# Fitting a minibinder to a bacterial deaminase-reductase domain protein

The binder covers a stretch of loop and the helices beside it, a surface where methionine, proline and valine lie among charged and polar side chains. That surface belongs to a bacterial bifunctional deaminase-reductase C-terminal domain-containing protein.

The target sequence: MKVILVGATTICGRISPAGYGSLLDRRRLEETRDNTGASIMGANTLRTENPEMRGTNGTLAPNRIRAIISRSGMLPVTGKKLFEHAPKPLVFTGEDSISALQERLKGKARVLSLPEGPHGLSLQAALDVFAGRGVESVLIEGGAHLNYTALAEGVVDEILLTIMPFVSGKHGSPAFADGLKNLGDPFLELELLSSEPVSTGELFLHYRIKKME

The starting minibinder, 65 residues long: MPLSDDEKAAALARQLVETARRYGLDPEDAFARAKGSFVKLWREGRITDEIIDAAMERFLREHDQ

The two are predicted to dock like this:
């Protein structure tokens, strides 16, 4: 199982607001979806945006899994394009939330429970579900808490990062990864595989997670 | 006169804000704590998916301020 974490931030490392990415950045994301068997994103992105997780040319590949993870199961279910088209998305939640969420999402999504891990629902358990369905590569599409969990669980192989030509500066806005402790000793170390400055003022970065000694 | 859907959503959002402030919770933990009461009202037909979704949206806007 290859796990790729994808995201875009301002220069100050904060999550880019929806709609501020260039067409080149969107194309990069869509191509990455085409080349991976599943996408997973955190519930807060669904609460605040209207994601569809489509590939290039608006494609919803019939065998590709589109997934949401929410420990609380408190998800918006009205007006969300994710639920409007086949294939139905997969929603992960906790054991104490699955019954109510299945009721609210009847006919809209398949809902599965996951066990607790050290940082919320076990992301490794979600990856095991994907592997059991023949998925060989997974794209983690944010937000900040899911990114932190994935890095903390040690399941991420590579990061595709876009640095946007903007400065947020807002105190307390979500970072690329948000958690209670540093991810390494003192930091999780990365190896730069490539960098590409593009005509939009964006910087496309590709990192690999370095093994710790 | 019964509460409008907008008034219900605002009331539920205020409950989420107060719960988060009282117990020092981030949004996901506030949702987890409120889940039982929202589900009960929903199953009884007293609030709809639209009301729940609006309440969560309002709460997130206020929490981020």
């Amino acid at each position: 199982m290859k796990v790729i974490l994808v995201g875009a931030t301002t220069i100050c490392g904060r999550i880019s607001p929806a709609g501020y990415g260039s067409l080149l950045d969107r194309r990069r994301l869509e191509e990455t979806r085409d080349n991976t068997g599943a996408s997973i994103m955190g519930a807060n992105t669904l609460r605040t945006e209207n994601p569809e997780m489509r590939g290039t040319n608006g494609t919803l590949a019939p065998n590709r899994i589109r997934a949401i993870i929410s420990r609380s199961g408190m998800l918006p279910v009205t007006g969300k394009k994710l639920f409007e088209h086949a294939p139905k998305p997969l929603v992960f939640t906790g054991e104490d939330s699955i019954s109510a969420l299945q009721e609210r999402l009847k006919g809209k999504a398949r809902v599965l429970s996951l066990p607790e891990g050290p940082h919320g629902l076990s992301l490794q358990a979600a990856l095991d579900v994907f592997a059991g369905r023949g998925v060989e590569s997974v794209l983690i599409e944010g937000g900040a808490h899911l990114n932190y969990t994935a890095l903390a669980e040690g399941v991420v192989d590579e990061i595709l990062l876009t640095i946007m030509p903007f400065v947020s500066g807002k105190h307390g806005s979500p970072a690329f990864a948000d958690g209670l402790k540093n991810l390494g000793d003192p930091f999780l170390e990365l190896e730069l595989l490539s960098s590409e400055p593009v005509s939009t003022g964006e910087l496309f970065l590709h990192y690999r997670i370095k093994k710790m000694e | 006169m019964p509460l409008s859907d907008d008034e219900k959503a605002a009331a539920l959002a205020r409950q989420l804000v107060e719960t988060a402030r009282r117990y020092g919770l981030d949004p996901e933990d506030a949702f987890a704590r409120a889940k039982g009461s929202f589900v009960k009202l929903w199953r009884e037909g007293r609030i709809t998916d639209e009301i729940i979704d609006a309440a969560m949206e309002r709460f997130l806007r206020e929490h981020d301020q």

Nothing here is measured, as every structure and outcome is a computed prediction. Each mutant is made from the template, meaning the best design so far, and compared with it. Target residues are always marked as such; all others belong to the binder, which meets the target with helices 2 and 3.

## Helix 2 and the target loop

F31, in helix 2, rests against target R47 and M74. What does F31L do? It makes a far poorer predicted binder and is dropped. The mutant cannot be placed on the target with confidence, which suggests that leucine is too small to stand in for an aromatic ring here.

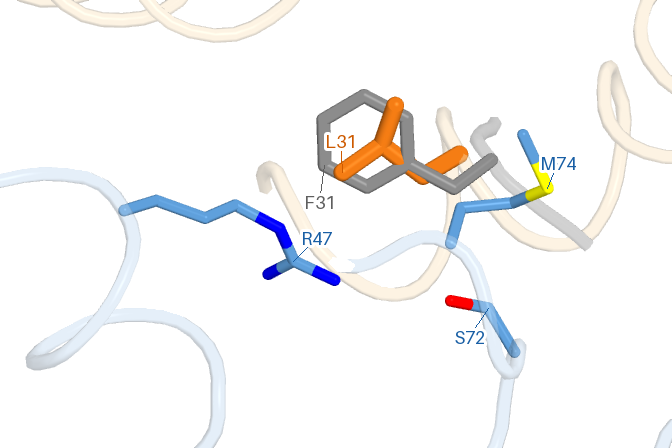
F31L beside target R47, S72 and M74, with the old side chain in gray, the new one in orange and target residues in blue. Each close-up shows one of several predicted models, with close polar atoms joined by dashes; the discussion ignores those that don't recur across predictions.

Nearby, D29 forms a salt bridge with target R71, while A32 grazes target R71 and S72. How do D29E and A32R fare together? The pair brings a large predicted loss, with no reliable bound structure. An arginine so close to target R71 may be repelled, but neither swap is tested alone.

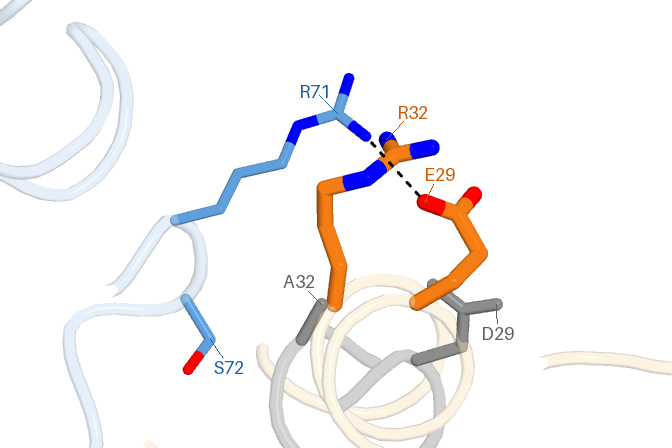
D29E and A32R with target R71 and S72.

E28, also in helix 2, makes a salt bridge with target R47 and hydrogen-bonds to target S72 and the backbone of target R71 and S72. What happens with E28Q? This mutant underperforms badly in silico, and its placement is uncertain. Glutamine has nearly the same shape as glutamate, so the missing charge is the likely cause.

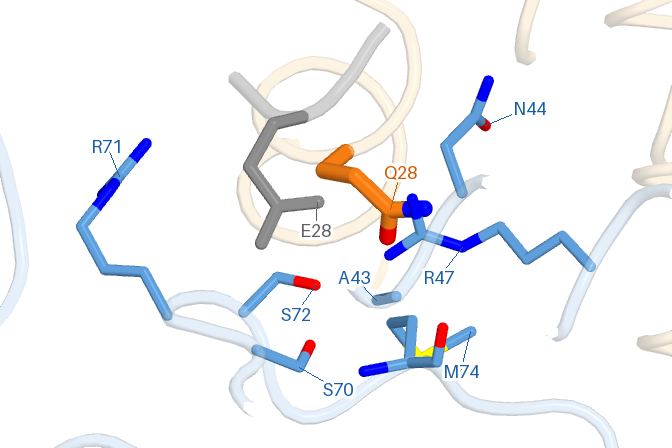
E28Q, laid onto the template's pose, among target residues including R47, R71 and S72.

The template is still the starting design, where F31 meets target R47 and M74, and M56 in helix 3 lies along target M74, L75 and P76. What comes of combining F31W and M56Q? The result is a better predicted binder, which becomes the template.

W31 contacts target S72 and M74 and hydrogen-bonds to the backbone of target S72. Q56 stays against target M74, now joined by F59 and L60, while K35 loses that contact. E28 gives up its salt bridge and its bond to the backbone of target R71. Tryptophan plausibly suits this loop by offering both a broad ring and a hydrogen-bond donor, though the gain belongs to the pair of swaps.

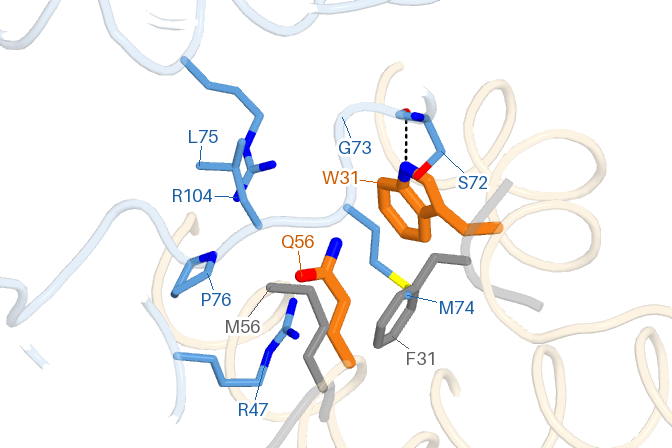
F31W and M56Q with target residues including R47, S72, M74, L75 and P76.

## Behind and around the central contact

V17 sits in helix 1 and has no lasting contact with the target. Does V17L matter? It gives a predicted gain and is carried forward. L17 has no lasting contact either, so the interface does not explain the result; better packing within the binder is one possibility.

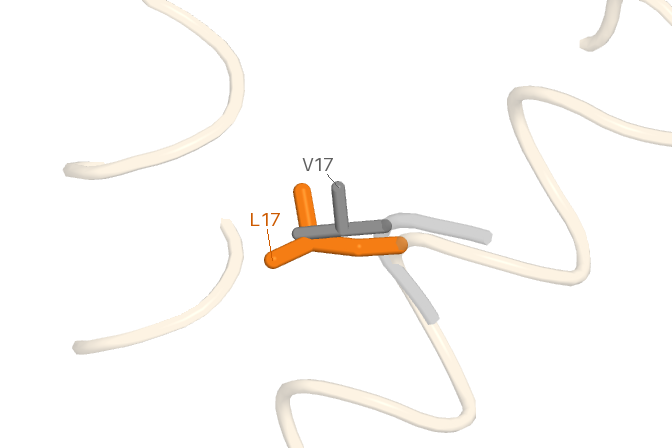
V17L, with no target residue near enough to be drawn.

P27, early in helix 2, only brushes target M74. What is the effect of P27A? The mutant is far inferior by the score, so proline stays. A27 lightly touches target N44 and R47 instead, which may signal a shifted binder, but such faint contacts hardly account for the loss.

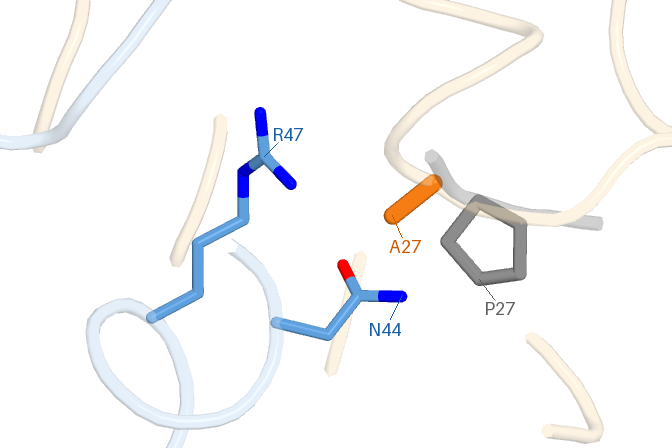
P27A near target N44 and R47, with the old binder laid onto the new pose.

W31 lies against target S72 and M74, and Q56 against target M74. With L17 in place, what if W31F and Q56M restore the original residues? The mutant underperforms in silico, and the template stands.

F31 and M56 recover their starting contacts, and E28 regains its salt bridge and backbone bonds. However, the tryptophan's hydrogen bond is gone, and F59 and L60 leave target M74. Enclosing that methionine and bonding to the loop through W31 seem to be worth more than the recovered contacts.

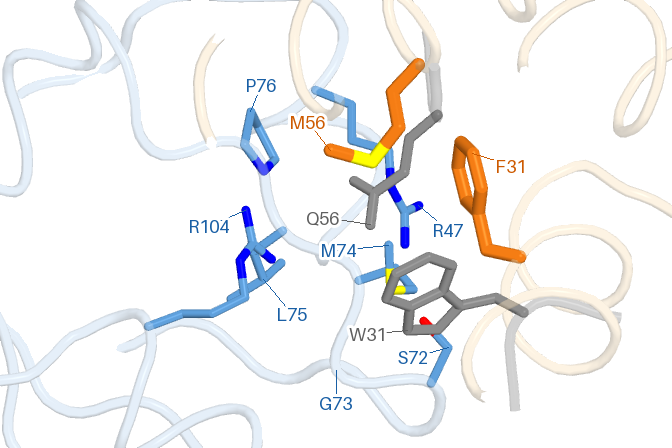
W31F and Q56M with target residues including R47, S72, M74 and P76.

In the template, E28 and W31 both hydrogen-bond to target S72, and W31 also covers target M74. Where do E28Y and W31L lead? They lead to a much poorer predicted binder with no dependable placement. Losing either the carboxylate or the large ring could be responsible, as the earlier single swaps at these positions suggest.

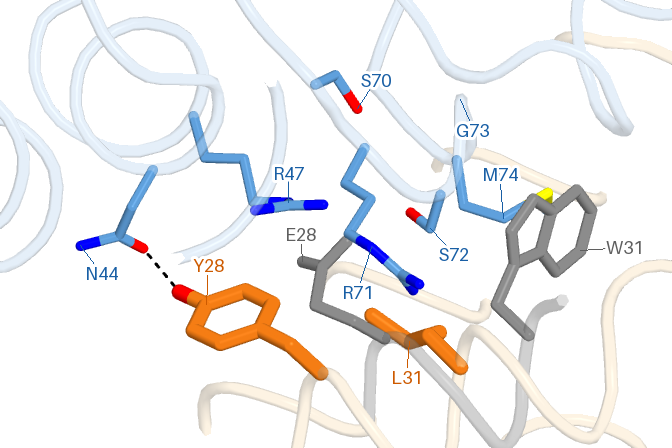
E28Y and W31L with target residues including R47, S72, G73 and M74.

## Along the face of helix 2

Farther along helix 2, K35 touches target S97 and hydrogen-bonds to it. How does K35L compare? It outperforms the template in silico and takes its place. L35 nestles against target S97 and A100, E28 reaches target M74, and A32 settles on target S72. The W31 hydrogen bond moves from the backbone of target S72 to that of target G73. Leucine probably fits well over the small side chains of this target helix, letting helix 2 reseat.

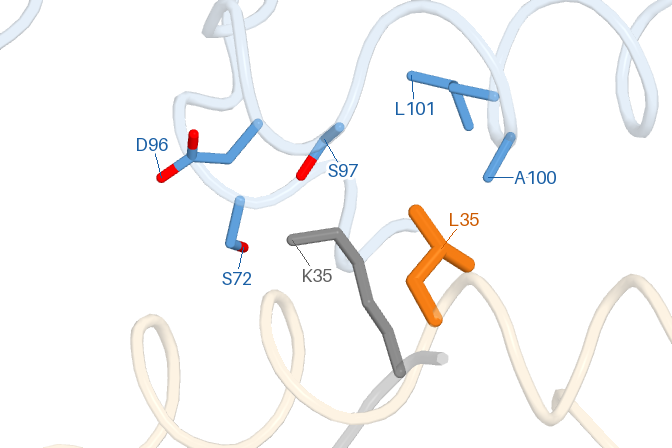
K35L with target residues including D96, S97, A100 and L101.

E28 now simply leans on target S72 and M74. What does E28D, which keeps the charge on a shorter side chain, produce? The predicted loss is large, and no trustworthy complex emerges. Charge alone is apparently not enough, and reach seems to count too.

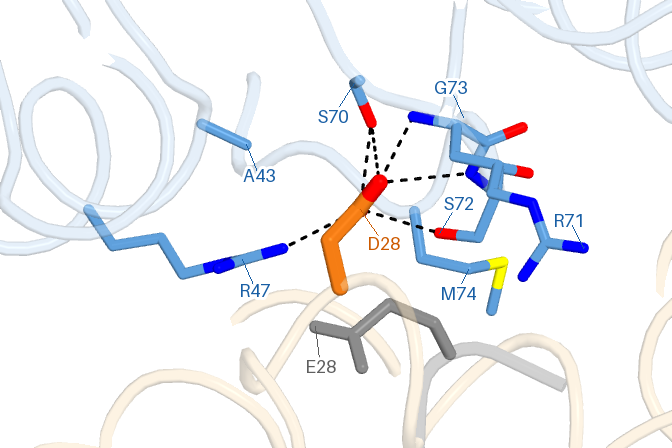
E28D with target residues including R47, R71, S72 and M74.

P27 still makes glancing contact with target M74. How does P27A behave on this template? It is about level by the score and is not adopted. A27 keeps the same light contact. Set beside its earlier result, this shows how a swap's predicted effect can depend on the surrounding design.

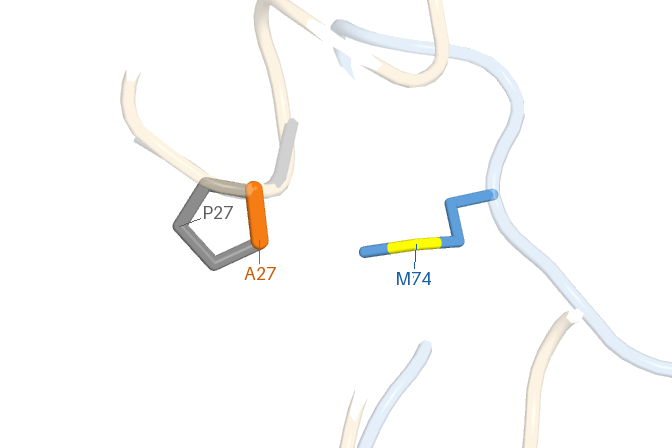
P27A beside target M74.

## Helix 3 and the rim of the interface

D49, in helix 3, touches target V77 and forms salt bridges with target R104 and K108, while E28 meets target S72 and M74. What follows from E28N with D49I? The mutant is markedly inferior by the score and is set aside.

N28 hydrogen-bonds to target S72 but leaves target M74, and I49 keeps only target V77. Contacts also vanish between L35 and target S97 and between I52 and target R104, as does a backbone hydrogen bond from E50 to target T78. E57 gains a salt bridge with target R47. Removing two acids from beside a basic surface is a plausible cause, though their shares cannot be separated.

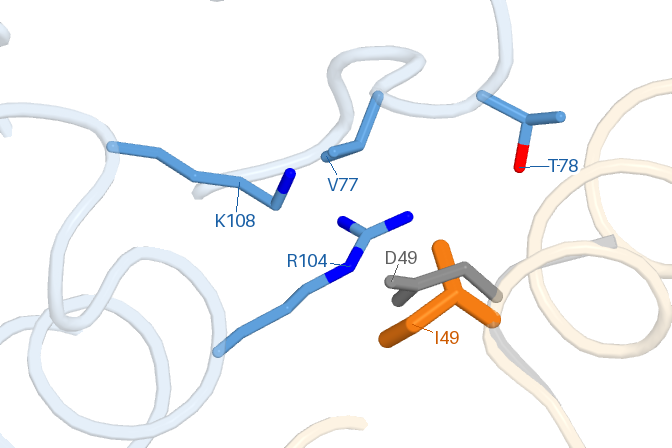
D49I with target V77, T78, R104 and K108.

H63, near the end of helix 3, has no persistent partner on the target. Does H63F change anything? Predicted binding is essentially unchanged, and histidine stays. F63 finds no steady partner either, so its ring presumably has little to contribute.

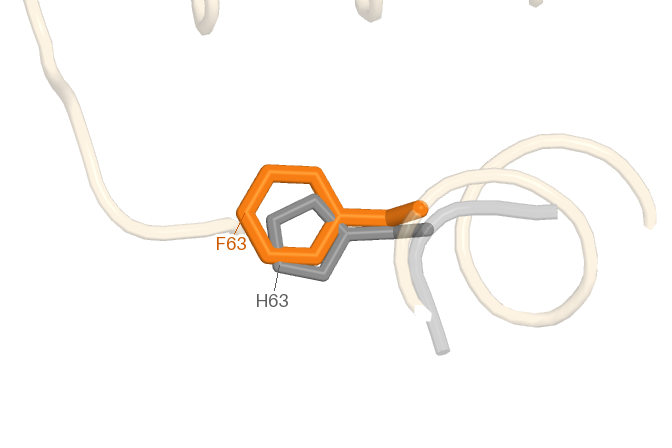
H63F, with no target residue close enough to appear.

D26, in the loop before helix 2, just skims target R71. What about D26S? It performs about the same in silico and is not kept. S26 loses that faint contact, which evidently matters little.

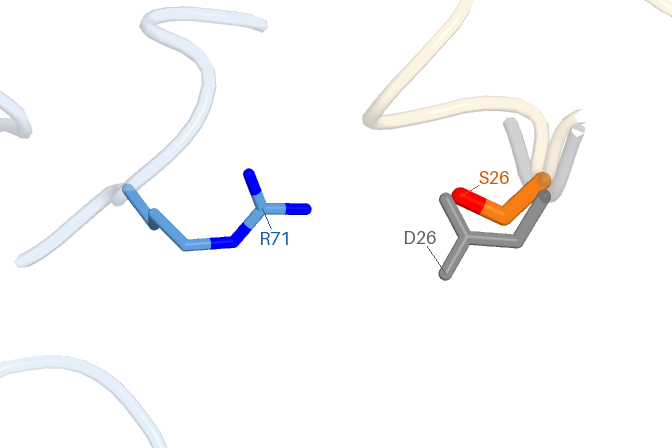
D26S near target R71.

Two residues on, E28 remains against target S72 and M74. How does E28T turn out? It is a far poorer predicted binder, left without a convincing position on the target. Threonine is both shorter and uncharged, in keeping with a need for length and charge together, although the template's contacts do not show why the charge matters.

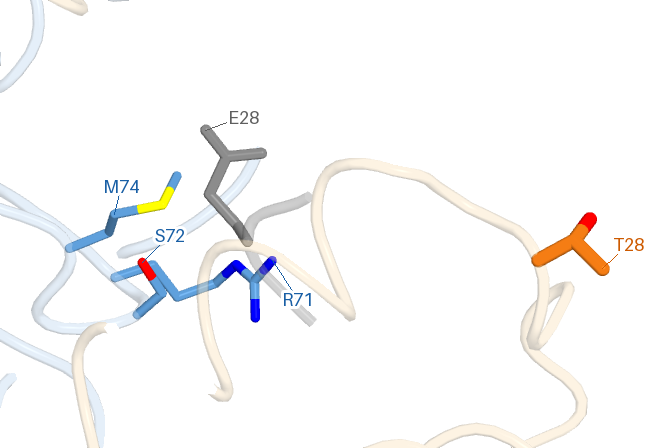
E28T, laid onto the template's pose, with target R71, S72 and M74.

## The interface as a whole

The best design carries V17L, F31W, K35L and M56Q, and is a far better predicted binder than the start, with a confidently modelled interface.

Its sequence: MPLSDDEKAAALARQLLETARRYGLDPEDAWARALGSFVKLWREGRITDEIIDAAQERFLREHDQ

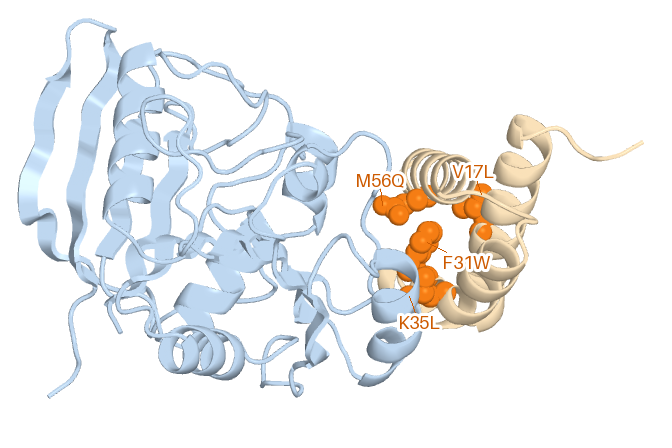
The final complex, with the target in pale blue, the binder in pale orange and side chains that differ from the start as orange spheres.

The predictions favor a binder that surrounds target M74, here with E28, W31, Q56, F59 and L60. They prefer tryptophan at 31 paired with glutamine at 56, side chains that combine packing with hydrogen bonds. In the final model, W31 bonds to the backbone of target G73, and Q56 to target R47 and the backbone of target L75. Leucine is favored at 35, facing target S97 and A100, and at 17, away from the interface.

Complementary charges ring this center: D29 meets target R71, R43 meets target E103, and D49 and D53 meet target R104, with D53 also bonding to the loop at target V77 and T78. None is swapped alone, so their individual worth is uncertain.

The predictions argue against leucine at 31, against D29E with A32R, and most consistently against replacing glutamate at 28, even with a close relative. Alanine at 27 is neutral at best, and the swaps tried at 26 and 63 offer no predicted gain.